Reshaping a minibinder against a bacterial SRPBCC protein

The starting design is a 93-residue minibinder that lays two helices and their connecting loop across a largely hydrophobic patch of a bacterial SRPBCC family protein. All structures and binding effects described here come from computation, and none has been measured.

Target sequence: MAGITVGTTIDATPEQVWDVVGVVADHVDWMHDAVAIRFTSATTSGVGTTFDCDTKVGPFRLTDQMEITRWEDARVMGVRHVGMVTGVGEFTLVPTPPGRTEFIWRETLHFPWWMGGPIGATVGGVFLRLIWKRNLRGLKRIVEARSR

Starting binder: SKKARKKLEREIRILRKYLEIVGSLGKYPEEREFSKEVARELLLAVLRLWRKRKKKGEISEEDWKELEEMFEEYADKIGKQAKKDVKEILEED

Structure prediction before any mutation:
Amino acid sequence: MAGITVGTTIDATPEQVWDVVGVVADHVDWMHDAVAIRFTSATTSGVGTTFDCDTKVGPFRLTDQMEITRWEDARVMGVRHVGMVTGVGEFTLVPTPPGRTEFIWRETLHFPWWMGGPIGATVGGVFLRLIWKRNLRGLKRIVEARSR
Amino acid sequence: SKKARKKLEREIRILRKYLEIVGSLGKYPEEREFSKEVARELLLAVLRLWRKRKKKGEISEEDWKELEEMFEEYADKIGKQAKKDVKEILEED
Repeated sequence: MAGITVGTTIDATPEQVWDVVGVVADHVDWMHDAVAIRFTSATTSGVGTTFDCDTKVGPFRLTDQMEITRWEDARVMGVRHVGMVTGVGEFTLVPTPPGRTEFIWRETLHFPWWMGGPIGATVGGVFLRLIWKRNLRGLKRIVEARSR
Repeated sequence: SKKARKKLEREIRILRKYLEIVGSLGKYPEEREFSKEVARELLLAVLRLWRKRKKKGEISEEDWKELEEMFEEYADKIGKQAKKDVKEILEED
């Protein structure tokens, strides 16, 4: 599976965006498919933090197991997926003056059982992009409401 | 060819399965509009992919006529916007 990138412009500073995104437990508030987050490490932030995220899309459920691999306040959060889905993901916050942030969500995921050739690649790409775009609309809404 | 036809039939089965999965989201009221959006975009993406192959001569005119009918039928089940979008792509040349 090739990498997938989605993004949105948020009318808030990177620090204001990070006040939401940097609280991992609160990702359930803007990720529509995230039902629960359970930390499996003693920490809840920073590199080495591990957690499970229960995801649900309609009848389909998956627990995504993750480890934080990059943590640069108001700039980058990187994760590694280690369960049934493997790969790497990254949130990048790019300042876009005046007072705006380009939020970039990039994932490179491996789905061995999605090997349906060009149709499977097309379907997977469409599906994930739309789910993540919906999540980013949620993030934008929450951050901008707090920043007013 | 017979080999090309078998490959196309396999791809149609894959598309149908994914549309069924996405359609099952529509049974949840909170996912109904999202389900339609995904189904529409999925159908359009596959249509564009296969139109490109048709332009390369990889899909016969006879097979393409059947595909056009299939895409129109799927679009009808998804909704008005899907019907409009499919028609526009089929008419682009």

On the binder's first helix, E11 and I14 meet target I119, Y18 rests on target V123, and I21 touches target F60. The second helix runs from F34, against target L130, I131 and R134, to W50, back at target I119. Each step makes one or more replacements in the parent sequence, the best design up to that point.

The series begins with L25T in the first helix, where the leucine only grazes target V57, G58, P59 and F127. The variant ranks far lower and cannot be placed on the target with confidence. Threonine is shorter, more polar and less comfortable in a helix, so the loss may involve both local structure and hydrophobic cover.

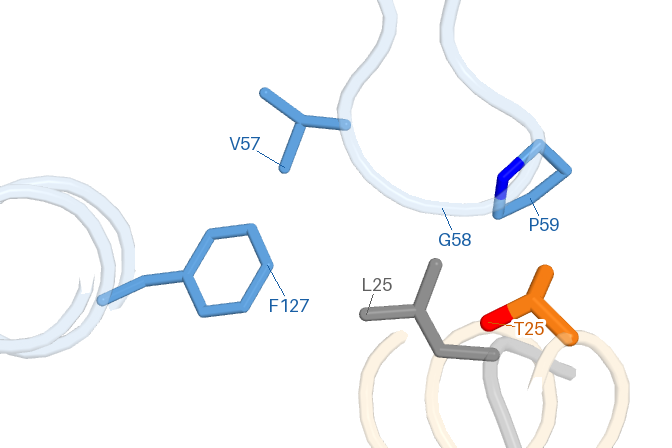
L25T, with the old side chain in gray, the new one in orange, and target V57, G58, P59 and F127 in blue. The close-ups each come from a single predicted structure, whose polar contacts are dashed; the text counts only contacts that most of the models share.

E11W puts a large aromatic side chain where glutamate lies against target I119. Predicted binding is much worse, with no reliable pose. A hydrophobic neighbor does not guarantee room for tryptophan, and this position may suit a flexible side chain whose tip can reach water.

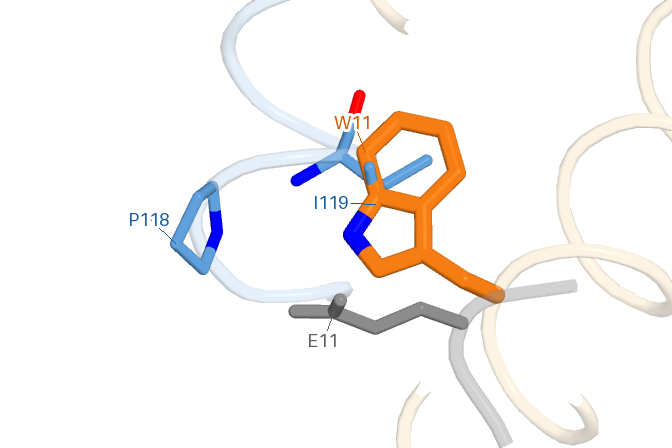
E11W laid onto the parent's pose, beside target P118 and I119.

Y18F removes the hydroxyl from the ring resting on target V123. The ranking is about the same, and the parent sequence is kept. Phenylalanine contacts target V123, G124 and F127, while binder I14 loses its contact with target I119. The hydroxyl appears dispensable in this background.

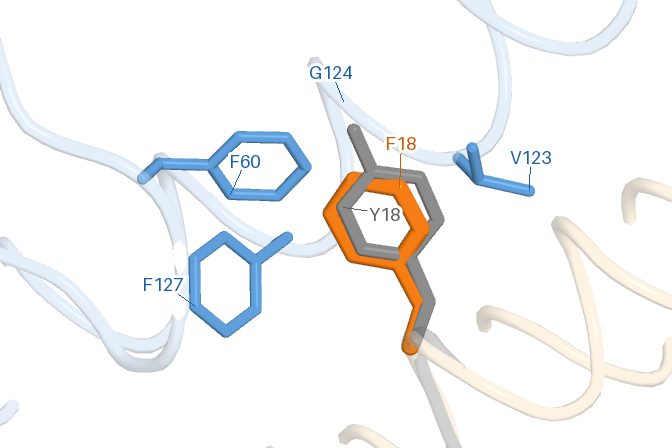
Y18F, with the old binder laid onto the new pose, near target F60, V123, G124 and F127.

In the second helix, L49W enlarges a residue that sits against target P118. It comes out far behind in the prediction, and its placement is uncertain. The rigid indole may be too bulky to settle beside the proline as leucine does.

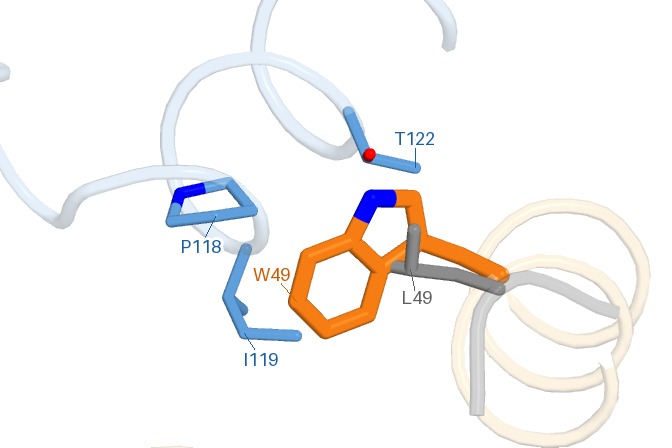
L49W laid onto the parent's pose, near target P118, I119 and T122.

V22I adds one carbon to a first-helix residue with no lasting target contact. The modelled interface improves, and this becomes the parent sequence. I22 makes no consistent contact either, but binder Y18 now reaches target G120, binder L25 meets target F60, and binder F34 meets target F127. The effect is probably indirect, perhaps through a change in how the binder's helices fit together.

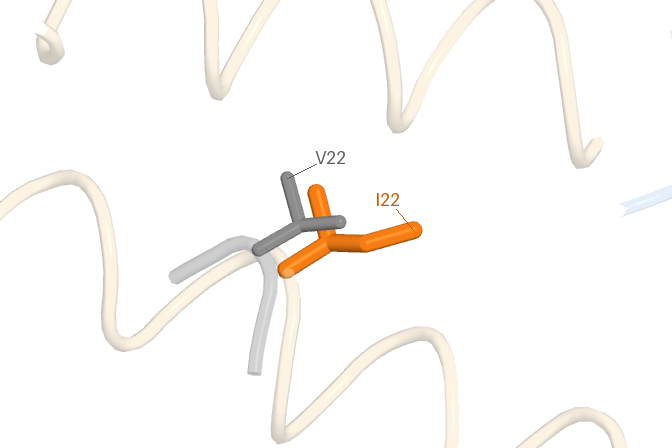
V22I, with no target residue close enough to be drawn.

F34I replaces the ring nestled among target F127, L130, I131 and R134. The variant is predicted to bind far worse, and no dependable pose emerges. Isoleucine is hydrophobic too, but it likely lacks the reach and flat face needed to span this patch.

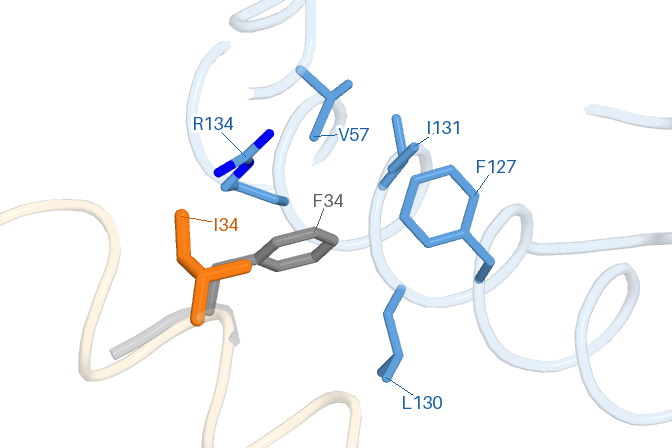
F34I laid onto the parent's pose, among target V57, F127, L130, I131 and R134.

The next step pairs L25Y with A45I. In the parent, L25 contacts target V57 and F60, while A45 just brushes target T122 and V126. The pair ranks much lower, leaving the binding mode unresolved. Both replacements add bulk close to the target, so crowding is plausible, but neither can be singled out.

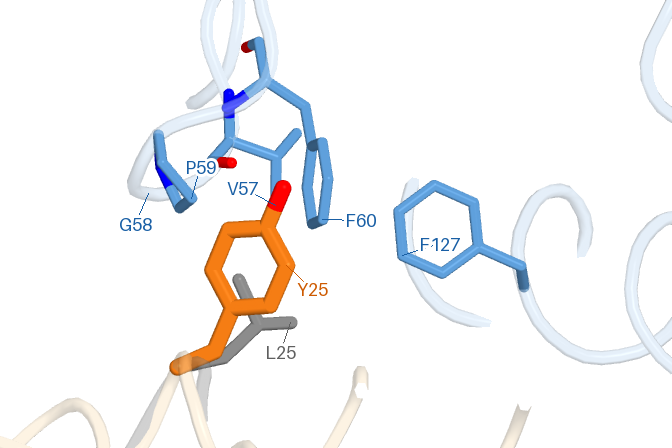
L25Y laid onto the parent's pose, near target V57, G58, P59, F60 and F127.

E31G removes the loop side chain that forms a salt bridge with target R134. The modelled interface deteriorates sharply, to the point that the binder has no trustworthy position. Glycine gives up the charge pairing and also loosens the backbone, and either could contribute.

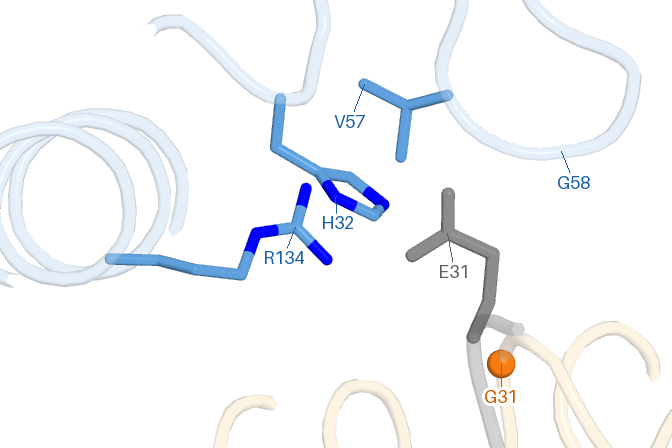
E31G laid onto the parent's pose, with target H32, V57, G58 and R134.

In the same loop, Y28H changes a ring that lies over target G58 and P59 in the parent. This variant falls far behind in the prediction and cannot be confidently positioned. Glycine and proline offer a good surface for a broad aromatic face, which the smaller, more polar histidine may cover poorly.

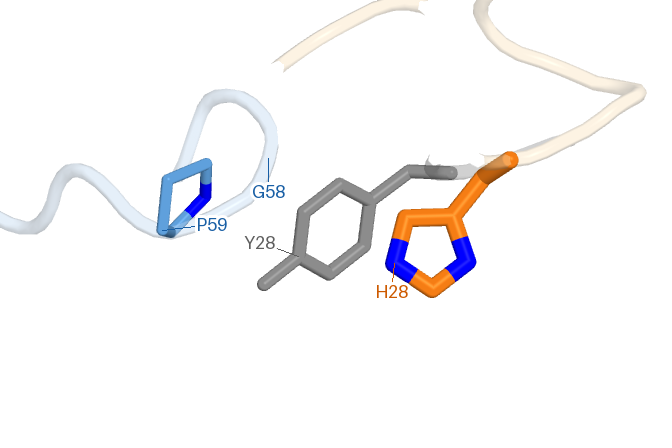
Y28H laid onto the parent's pose, beside target G58 and P59.

Y18V exchanges the ring that now contacts target G120 and V123 for a short, branched side chain. It ranks far lower, without a reliable pose. Since phenylalanine is tolerated here, the ring seems to be what matters, probably because it can reach into the space that a target glycine leaves open.

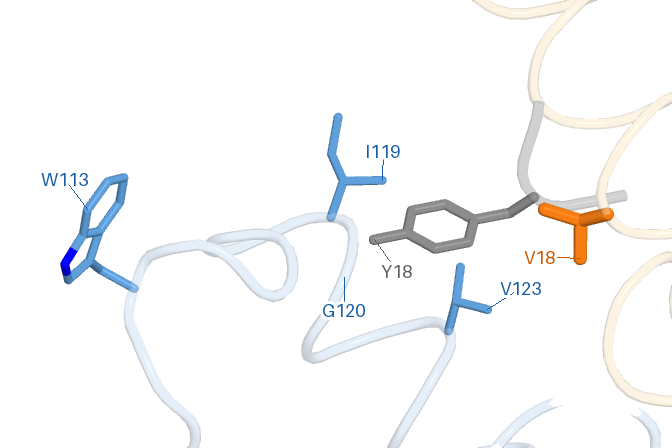
Y18V near target W113, I119, G120 and V123.

I14M puts a longer, unbranched side chain where isoleucine touches target I119. The design is predicted to bind better, so M14 joins I22 in the parent sequence. Methionine keeps the same contact, and binder Y18 now reaches target I119 too. Its flexibility may let this stretch of helix settle more closely.

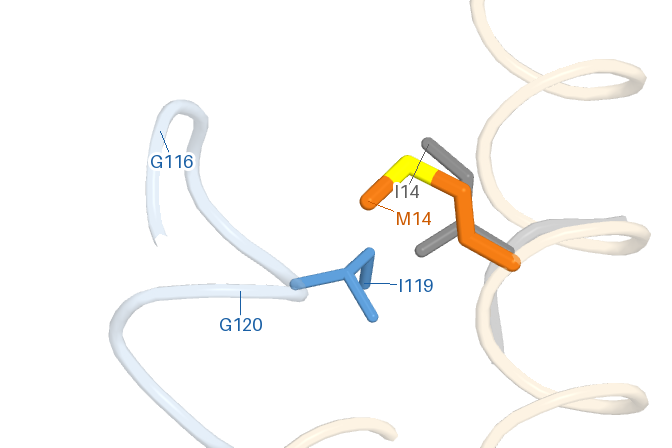
I14M beside target G116, I119 and G120.

M14I and V46F together restore the earlier isoleucine and add a ring to the second helix, at positions that both contact target I119. The result ranks much lower and has no credible pose. The previous parent also carries I14 and docks well, so V46F is the likely main cause, perhaps because its ring cannot fit against the target helix.

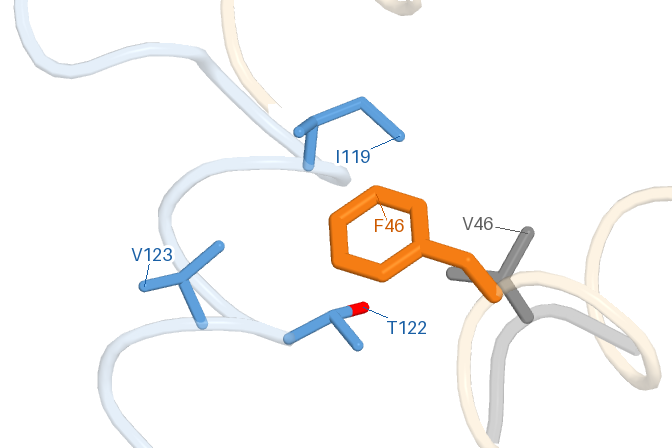
V46F near target I119, T122 and V123.

Another paired step combines S24I and L42S. S24 has no persistent target contact, while L42 lies against target T122 and V123. The pair comes out ahead in the prediction, and both replacements enter the parent sequence. I24 now contacts target F60, and S42 retains only target V123. New hydrophobic cover on F60 could explain the gain, as could less crowding at binder position 42, but neither replacement is tested alone.

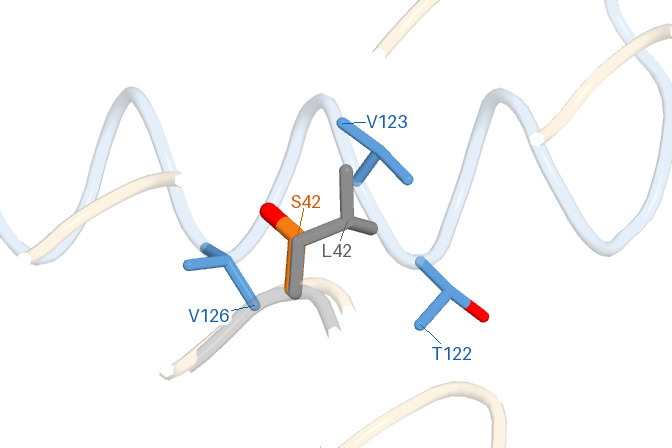
L42S beside target T122, V123 and V126.

L15Y introduces a ring where leucine only skims target I119 and V123. Predicted binding is essentially unchanged, and the parent keeps its leucine. Tyrosine makes the same glancing contacts, while binder L49 gains target P118 and binder V46 loses target I119. The extra bulk seems to find little to do.

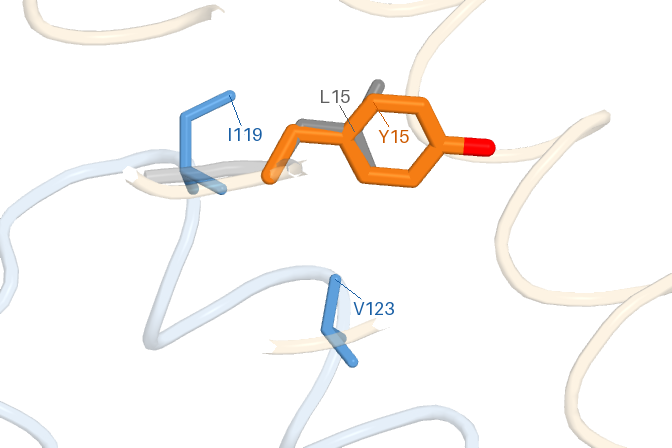
L15Y near target I119 and V123.

Y28D and W50F alter opposite ends of the interface, where Y28 covers target G58 and P59 and W50 meets target I119. The variant ranks lower and is set aside. D28 makes no stable target contact, and F50 still touches target I119, although binder V46 no longer does. Losing the loop's tyrosine is a plausible cause, in line with Y28H, but W50F may contribute. The contacts do not explain why this setback is milder than that of Y28H, made in an earlier parent.

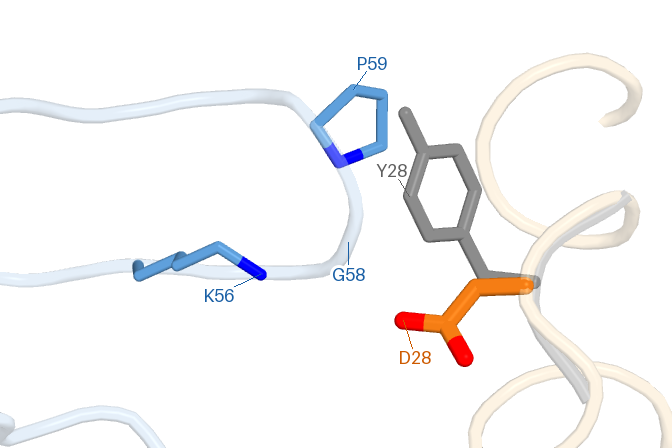
Y28D near target K56, G58 and P59.

The best design overall carries I14M, V22I, S24I and L42S. It ranks far higher than the start, and its interface is predicted with confidence.

Final binder: SKKARKKLEREIRMLRKYLEIIGILGKYPEEREFSKEVARESLLAVLRLWRKRKKKGEISEEDWKELEEMFEEYADKIGKQAKKDVKEILEED

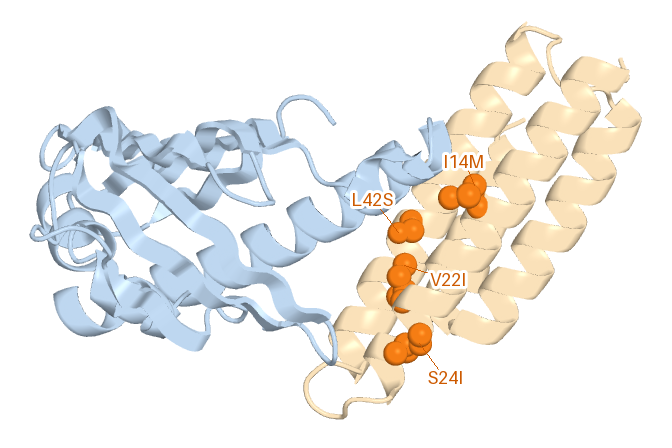
The final complex, with the target in pale blue, the binder in pale orange, and side chains that differ from the start as orange spheres.

Against this target, the predictions favor a closely fitted hydrophobic face built around aromatic rings. Binder position 18 needs a ring over target G120 and V123. In the final model Y18 also hydrogen-bonds to the backbone of target W113, although phenylalanine does about as well in the starting design. Binder F34 spans target F127, L130, I131 and R134, and binder Y28 covers target G58 and P59. An acidic side chain at binder position 31 complements target R134.

Around those anchors, the predictions prefer methionine at binder position 14, isoleucine at 22 behind the interface, leucine at 25, and the combination of I24 and S42. They argue against trimming the anchoring rings, putting glycine at position 31, or shortening L25 to threonine. They also disfavor large aromatics at binder positions 11, 46 and 49, where the surface around target P118 and I119 appears to reward fit more than added bulk.